Side-chain changes in a minibinder against a bleomycin resistance protein

The target is a bleomycin resistance protein from Comamonadaceae: MSMQAGVSPAPDLGTLHEFHGVQPVLPVSDVTRAARWFRDVLGFELDFIAGEPPSYARVKKGDRSYGDPVYLRLWQCNAREATPWRGEIVIHVGKDIDGLHAAYVKRGVVVIEPPVSQPWGLREFAIREPDGHVLRFCGYLP

The starting design is an 87-residue minibinder: NSDDSESTYILDLEDDDFIIDIIIIINDNDEEWVIVILIIQVRSKETGREESVTARMYINKKNEDKKESINIALDFHIRQLKAKLRQ

The predicted pose of the binder on its target:
């Protein structure tokens, strides 16, 4: 189909539409419990929590020395609707992935895939958080 | 009162289907948290039905953009109220 003959090329989308990150929204059965768990067990900061009773929250980890912080939002759903996604969230972390894994094991985190070095130069492990969502932590090999 | 770190903001918004009235009360007295009360009323133009919520919000004082956080919470609650009105 010879459609756009004579039309100047549009500017490429990478230069016109700057994206500034993603913030996954995790459905959870209890926003207060989830926010507390991410804070106390995984070491996130509780950025805000809203609702009476609480219904929406955001947790944050990282600082700008390594790019933008990781943000996760927590959405209060009833137990049926809080079914975890079939996918997973991959979180890129610093170089001490084994230290992170060891700290999480000590804190009782459910590790579903132990640390493995992949042939493509990354080392990663995966956890299941209490509402069943899968988080994969991924770092470069030393 | 010079010790009163409380501010009130009133917003009247409207779209094609709804009238949205918002009161935001911000209290900055606590050492760790900015406490925000969101009072939101949404009215359907078609049916005249109303839904409302009063939501307390805690924003970490380390939060770099508290206005963004308030807007996120407003967007969330307004969408919930609109969904109730569509039932």
């Amino acid at each position: 189909m010879s459609m756009q003959a004579g039309v100047s090329p549009a500017p490429d989308l990478g230069t016109l539409h700057e994206f500034h990150g993603v913030q996954p929204v995790l459905p959870v059965s209890d926003v207060t419990r989830a926010a507390r768990w991410f804070r106390d067990v995984l070491g996130f900061e509780l950025d805000f929590i809203a609702g009476e009773p609480p219904s929406y929250a955001r947790v944050k980890k990282g600082d700008r020395s390594y790019g933008d912080p990781v943000y996760l939002r927590l959405w209060q759903c009833n137990a049926r609707e809080a079914t975890p996604w079939r996918g997973e969230i991959v979180i890129h972390v610093g170089k001490d992935i084994d230290g992170l894994h060891a700290a999480y094991v000590k804190r009782g985190v459910v590790v579903i895939e132990p640390p493995v070095s992949q042939p493509w130069g990354l080392r990663e492990f995966a956890i299941r958080e209490p509402d069943g969502h899968v988080l994969r932590f991924c770092g470069y090999l030393p | 009162n010079s010790d009163d770190s409380e501010s009130t903001y009133i917003l009247d918004l409207e779209d094609d289907d709804f009238i949205i009235d918002i009161i935001i009360i911000i209290n900055d007295n606590d050492e760790e948290w900015v406490i925000v009360i969101l009072i939101i009323q949404v009215r359907s133009k078609e049916t005249g039905r109303e839904e409302s919520v009063t939501a307390r919000m805690y924003i970490n004082k380390k939060n770099e953009d508290k206005k963004e956080s308030i807007n996120i919470a407003l967007d969330f609650h307004i969408r919930q109220l609109k969904a109730k009105l569509r039932q």

All structures and effects on binding described here are computed, and none has been tested by experiment.

The binder lays its fourth strand along a target strand, with R56, Y58 and N60 making backbone hydrogen bonds to target G51, I49 and D47. Its helix covers the neighboring sheet, where S69, I72 and F76 meet a largely aromatic patch that includes target F48, Y56 and W75. Binder R56 and E68 form salt bridges with target E52 and R58. Each mutant is made from, and compared with, the best design so far, called the reference.

1. M57I changes a binder strand residue that rests against target F48 and A50. With M57I, the predicted affinity for the target falls. Isoleucine touches the same two residues, so the contacts do not explain the loss, though its branched shape may fit less well.

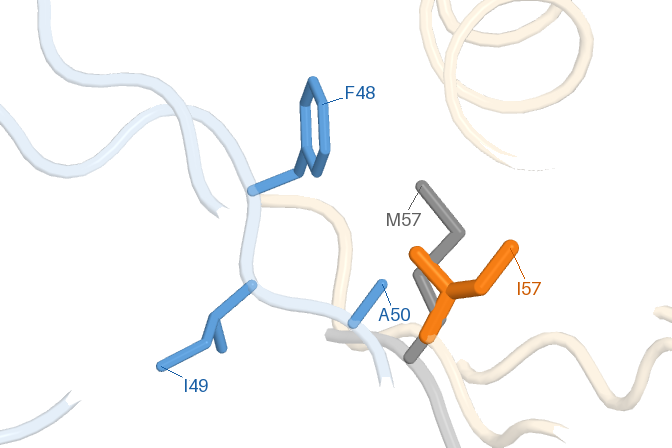
M57I near target F48, I49 and A50, with the old side chain gray, the new one orange and target residues blue. The close-ups each come from a single predicted structure, whose polar contacts are dashed; the text goes by what most predictions agree on, which may be fewer bonds.

2. E64A shortens a binder loop residue that only grazes target K60 and R64. Due to E64A, the modeled interaction is undermined. Alanine lies against target D47, while binder N63 trades its hydrogen bond to that residue for bonds to target E45 and K60. The rearranged loop may be less favorable.

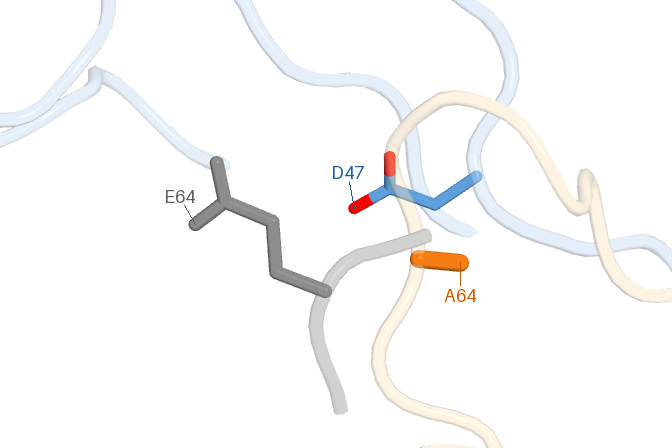
E64A near target D47, with the old binder laid onto the new pose.

3. N60K replaces a binder asparagine that hydrogen-bonds to the backbone of target L46 and pairs with target D47. Our model estimates that N60K greatly diminishes binding. Lysine keeps the contacts with target D47 but loses the bond to L46, suggesting that the short amide helps fasten this end of the strand.

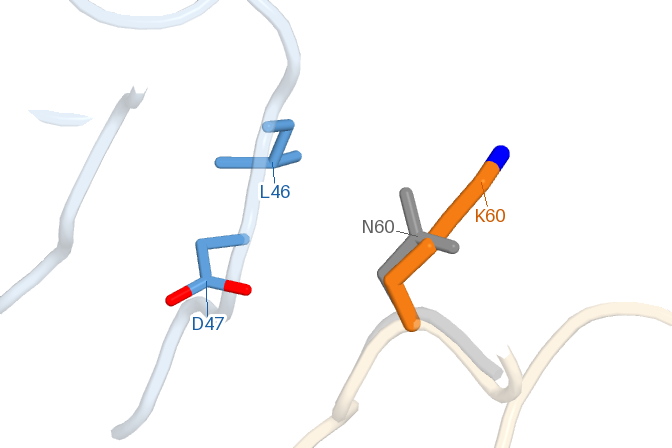
N60K near target L46 and D47.

4. R56L removes the strand arginine paired with target E52, and S69R enlarges a helix residue lying against target F48. Predicted affinity after both changes stands below that of the reference. The bridge to target E52 is gone, and binder I72 leaves target Y56. The new arginine pairs with target D47 but sits near the positive target R58 and K60. Either change could be responsible.

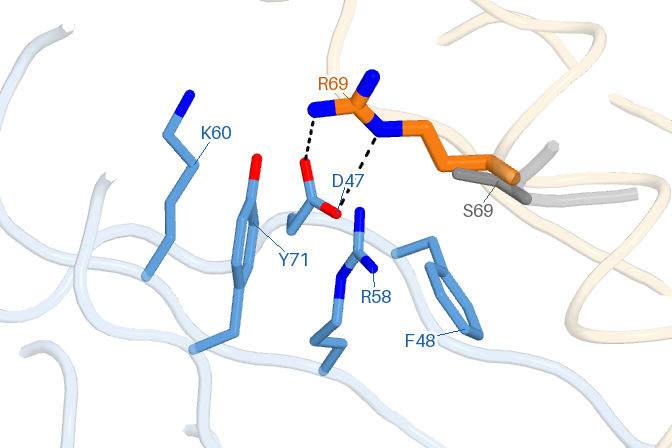
S69R among target D47, F48, R58, K60 and Y71.

5. R56M changes only the arginine that pairs with target E52. With R56M, the computed affinity falls. Methionine preserves the backbone bond to target G51 but carries no charge, so the missing salt bridge is the likely cost.

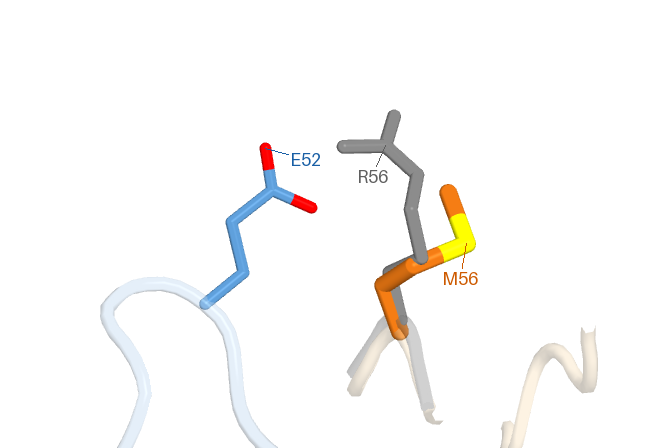
R56M near target E52.

6. W33Y shrinks a third-strand ring resting on target L46, and N60Y replaces the asparagine bonded to target L46 and D47. Due to these changes, the predicted interaction is severely undermined. The mutant cannot be placed reliably on the target, so its contacts are unknown. Losing the asparagine is a plausible cause, given N60K, but W33Y may contribute.

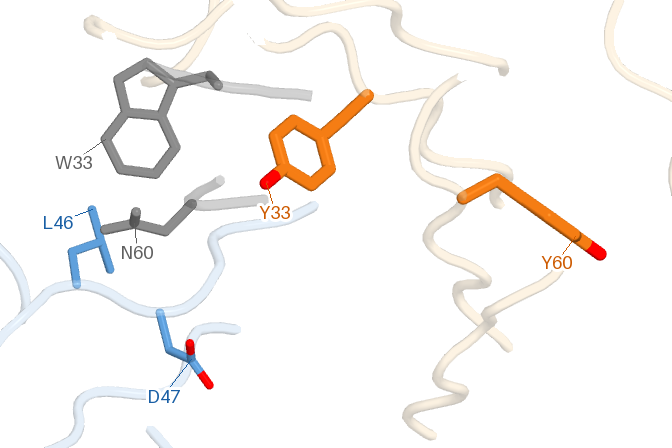
N60Y and W33Y near target L46 and D47, with the mutant laid onto the earlier design's pose.

7. A73V and F76H alter the binder helix, where alanine scarcely reaches target A50 and phenylalanine contacts target S55, Y56 and W75. Our model estimates that the pair boosts binding, and this mutant becomes the reference. Valine nestles against target F48 and A50. Histidine gives up target W75, stays against Y56 and hydrogen-bonds to S55. Fuller hydrophobic packing, the new polar bond or both may account for the gain.

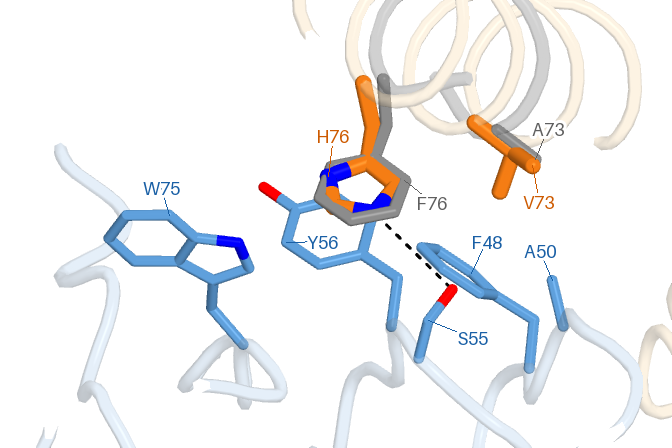
F76H and A73V among target F48, A50, S55, Y56 and W75.

8. M57L replaces the methionine over target F48 and A50, and E64M removes a glutamate that now forms a salt bridge with target R64. Predicted affinity after these changes stands far below that of the reference. Leucine keeps both neighbors, but the loop methionine finds no lasting partner. Binder I72 also loses target Y56, and binder H76 its bond to target S55, hinting that the helix shifts.

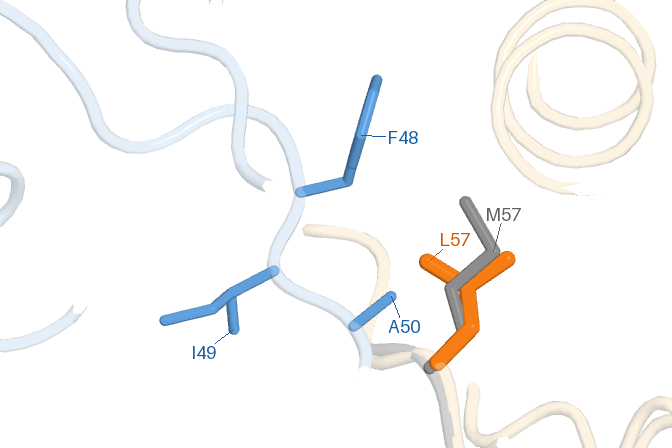
M57L near target F48, I49 and A50.

9. Y58N replaces the strand tyrosine lying along target I49, and N63P replaces the loop asparagine bonded to target D47. With both, the predicted affinity falls sharply. No dependable bound arrangement emerges. Asparagine offers less packing surface than tyrosine, while proline cannot donate a hydrogen bond and restricts the loop, so either could unsettle the interface.

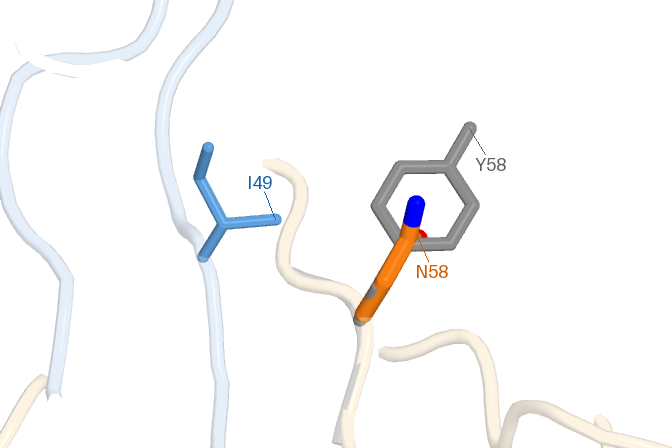
Y58N near target I49.

10. E68D shortens the helix glutamate paired with target R58, and I72M replaces the isoleucine touching target F48, Y56 and R73. The modeled interaction is essentially undisturbed, and neither change is kept. Aspartate loses the bridge and methionine loses target Y56. Binder D65 now pairs with target R58, which may compensate, although it also approaches the negative target D47.

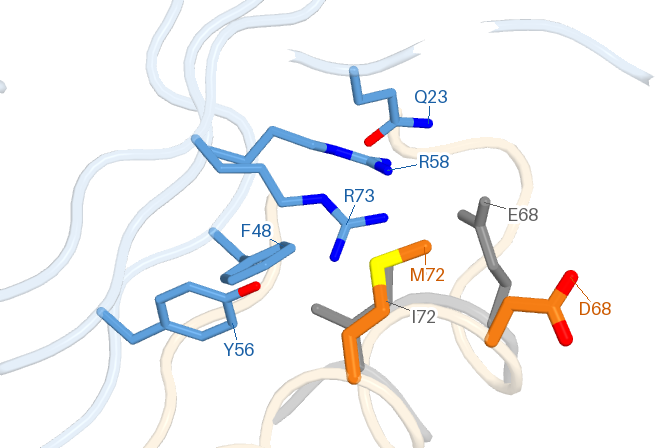
I72M and E68D among target Q23, F48, Y56, R58 and R73.

11. Y58F removes the hydroxyl from the ring on target I49, and Q80L changes a helix residue that brushes target W75. Our model estimates that binding hardly changes, so the reference stays. Phenylalanine keeps both the packing and the backbone bond, suggesting that the hydroxyl is dispensable. Leucine makes no persistent contact.

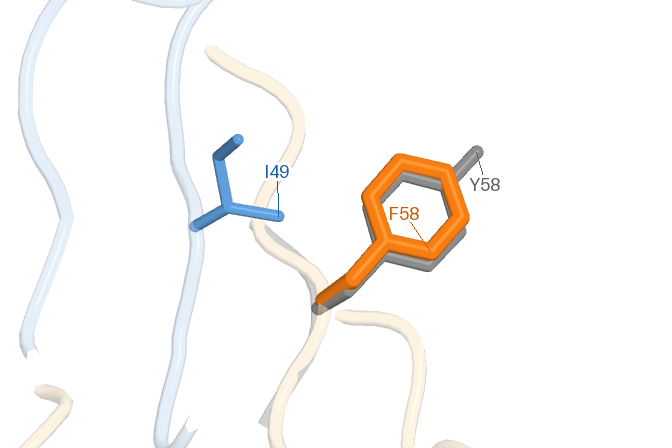
Y58F near target I49.

12. R56W replaces an arginine that, in this reference, shows only its backbone bond to target G51, and E64M removes the partner of target R64. Computed affinity after the pair stands far below that of the reference. Tryptophan keeps the backbone bond and adds nothing, while the loop salt bridge and the bond from binder H76 to target S55 disappear. Both mutants carrying E64M fare badly, which casts suspicion on it, but neither isolates it.

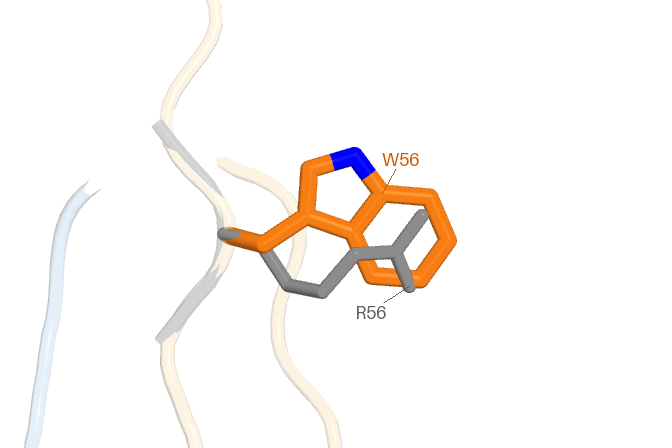
R56W, with no target residue close enough to be drawn.

13. N63R lengthens the loop residue that touches and hydrogen-bonds to target D47. With N63R, the predicted affinity falls steeply. Arginine gains a salt bridge to target D47 but brings its charge close to target R58 and K60. Binder E64, I72 and H76 lose their respective links to target R64, Y56 and S55. Repulsion and bulk probably outweigh the new pairing.

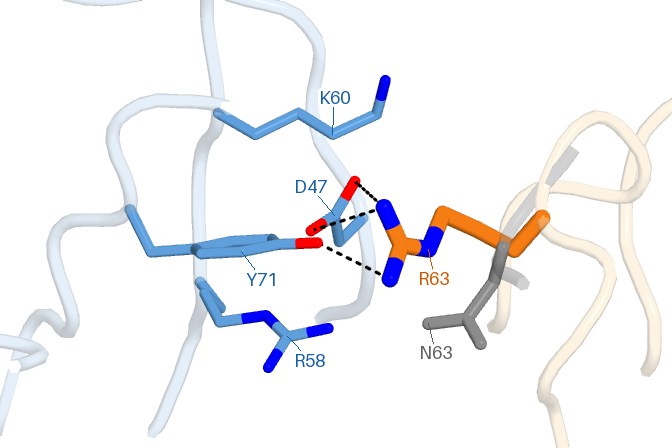
N63R among target D47, R58, K60 and Y71.

14. M57F and Y58L change adjacent strand residues, the first touching target F48 and A50, the second target I49. Due to these changes, the modeled interaction is strongly undermined. Phenylalanine contacts only target A50, leucine keeps only its backbone bond, and binder H76 loses its bond to target S55. Backbone pairing seems insufficient without side chains that fit around it.

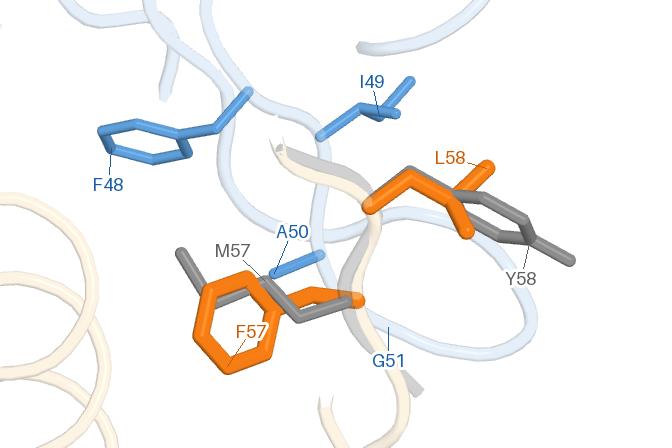
Y58L and M57F along target F48, I49, A50 and G51.

15. H77Y replaces a helix histidine that just reaches target S55. Our model estimates that H77Y boosts binding, and it joins A73V and F76H in the reference. Tyrosine hydrogen-bonds to target S55, probably thanks to its longer reach. In this design, binder H76 no longer bonds to that serine, and binder S69 bonds to target R58.

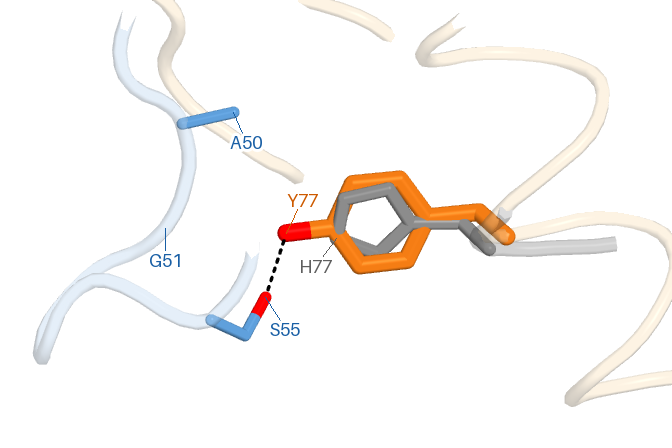
H77Y near target A50, G51 and S55.

16. I59A trims a strand residue in marginal contact with target D47 and F48, and H76K replaces the histidine resting on target Y56. Predicted affinity after both stands below that of the reference. Each position keeps its neighbors, while binder K62 gains contact with target E45 and binder S69 loses its bond to target R58. That loss may matter, but the contacts do not show which change is responsible.

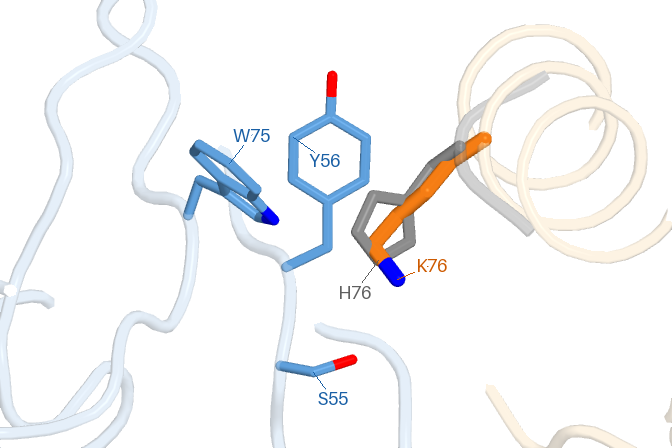
H76K near target S55, Y56 and W75.

17. S69I and I72R change two helix residues over target F48. The serine also bonds to target R58, and the isoleucine touches target Y56 and R73. With these changes, the predicted affinity falls a long way. The model cannot settle on a placement. Isoleucine may crowd the serine's site, and arginine would put a positive charge on a hydrophobic patch next to target R73.

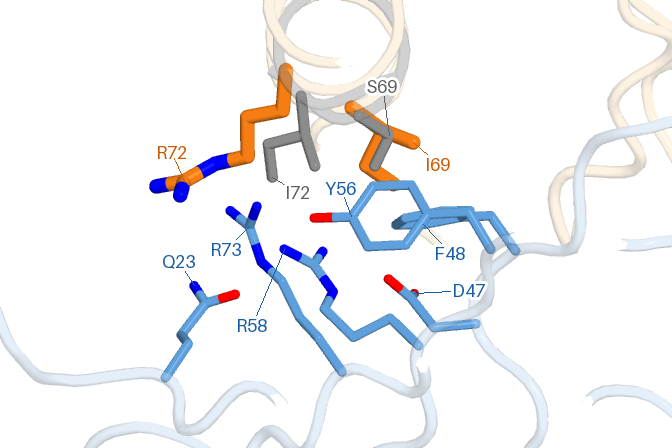
I72R and S69I among target F48, Y56, R58, R73 and nearby residues.

18. E50I changes a fourth-strand binder residue with no lasting target contact. The computed interaction is essentially undisturbed, and the change is not kept. Isoleucine does not engage the target either, which likely explains the indifference.

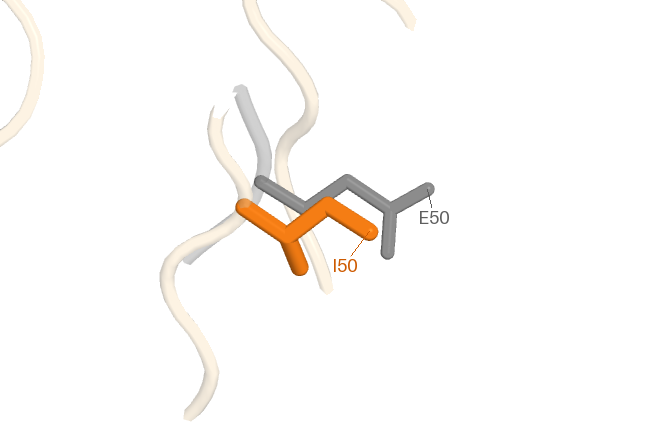
E50I, with no target residue near enough to be shown.

19. S7E adds a charge to the binder's first strand, where serine has no stable partner on the target. Our model estimates that S7E leaves binding about the same, so the reference stays. Glutamate also finds no partner, as expected outside the interface.

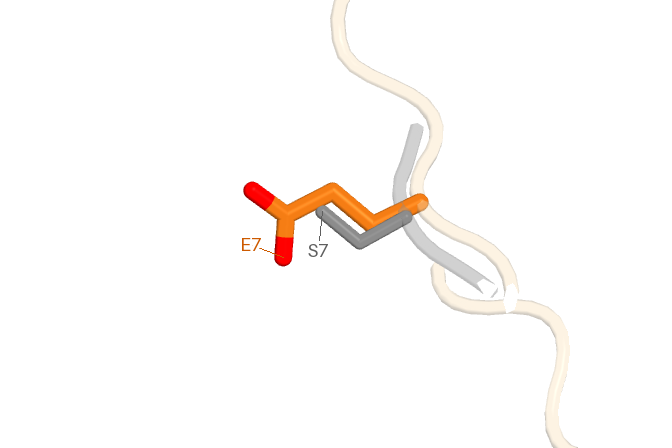
S7E, with no target residue within drawing distance.

The best design overall carries A73V, F76H and H77Y, and is predicted to bind better than the starting design: NSDDSESTYILDLEDDDFIIDIIIIINDNDEEWVIVILIIQVRSKETGREESVTARMYINKKNEDKKESINIVLDHYIRQLKAKLRQ

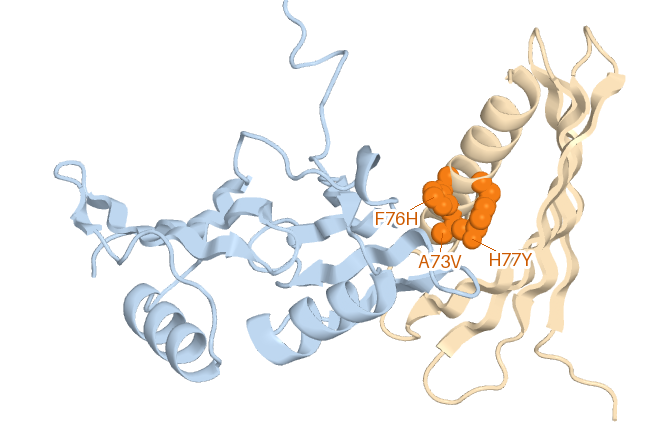
The whole final complex, with the target pale blue, the binder pale orange and the changed side chains V73, H76 and Y77 as orange spheres.

Against this target, the predictions favor a binder strand paired with the backbone of target D47, I49 and G51. On the binder, they prefer arginine at 56 facing target E52, methionine at 57 over target F48 and A50, an aromatic ring at 58 against target I49, and asparagine at 60 to reach the backbone of target L46. In the following loop, they favor asparagine at 63 for target D47 and glutamate at 64 for target R64.

On the binder helix, the favored arrangement covers target F48 with a small serine at 69, a hydrophobic residue at 72 and valine at 73. Histidine at 76 lies against target Y56, although its benefit cannot be separated from the valine's, and tyrosine at 77 bonds to target S55. The predictions argue against arginine near target R58, K60 and R73, even where it can pair with target D47, and against reshaping binder M57 or removing the charges at binder 56 and 64. The changes tried outside the interface, at binder 7 and 50, bring no predicted gain.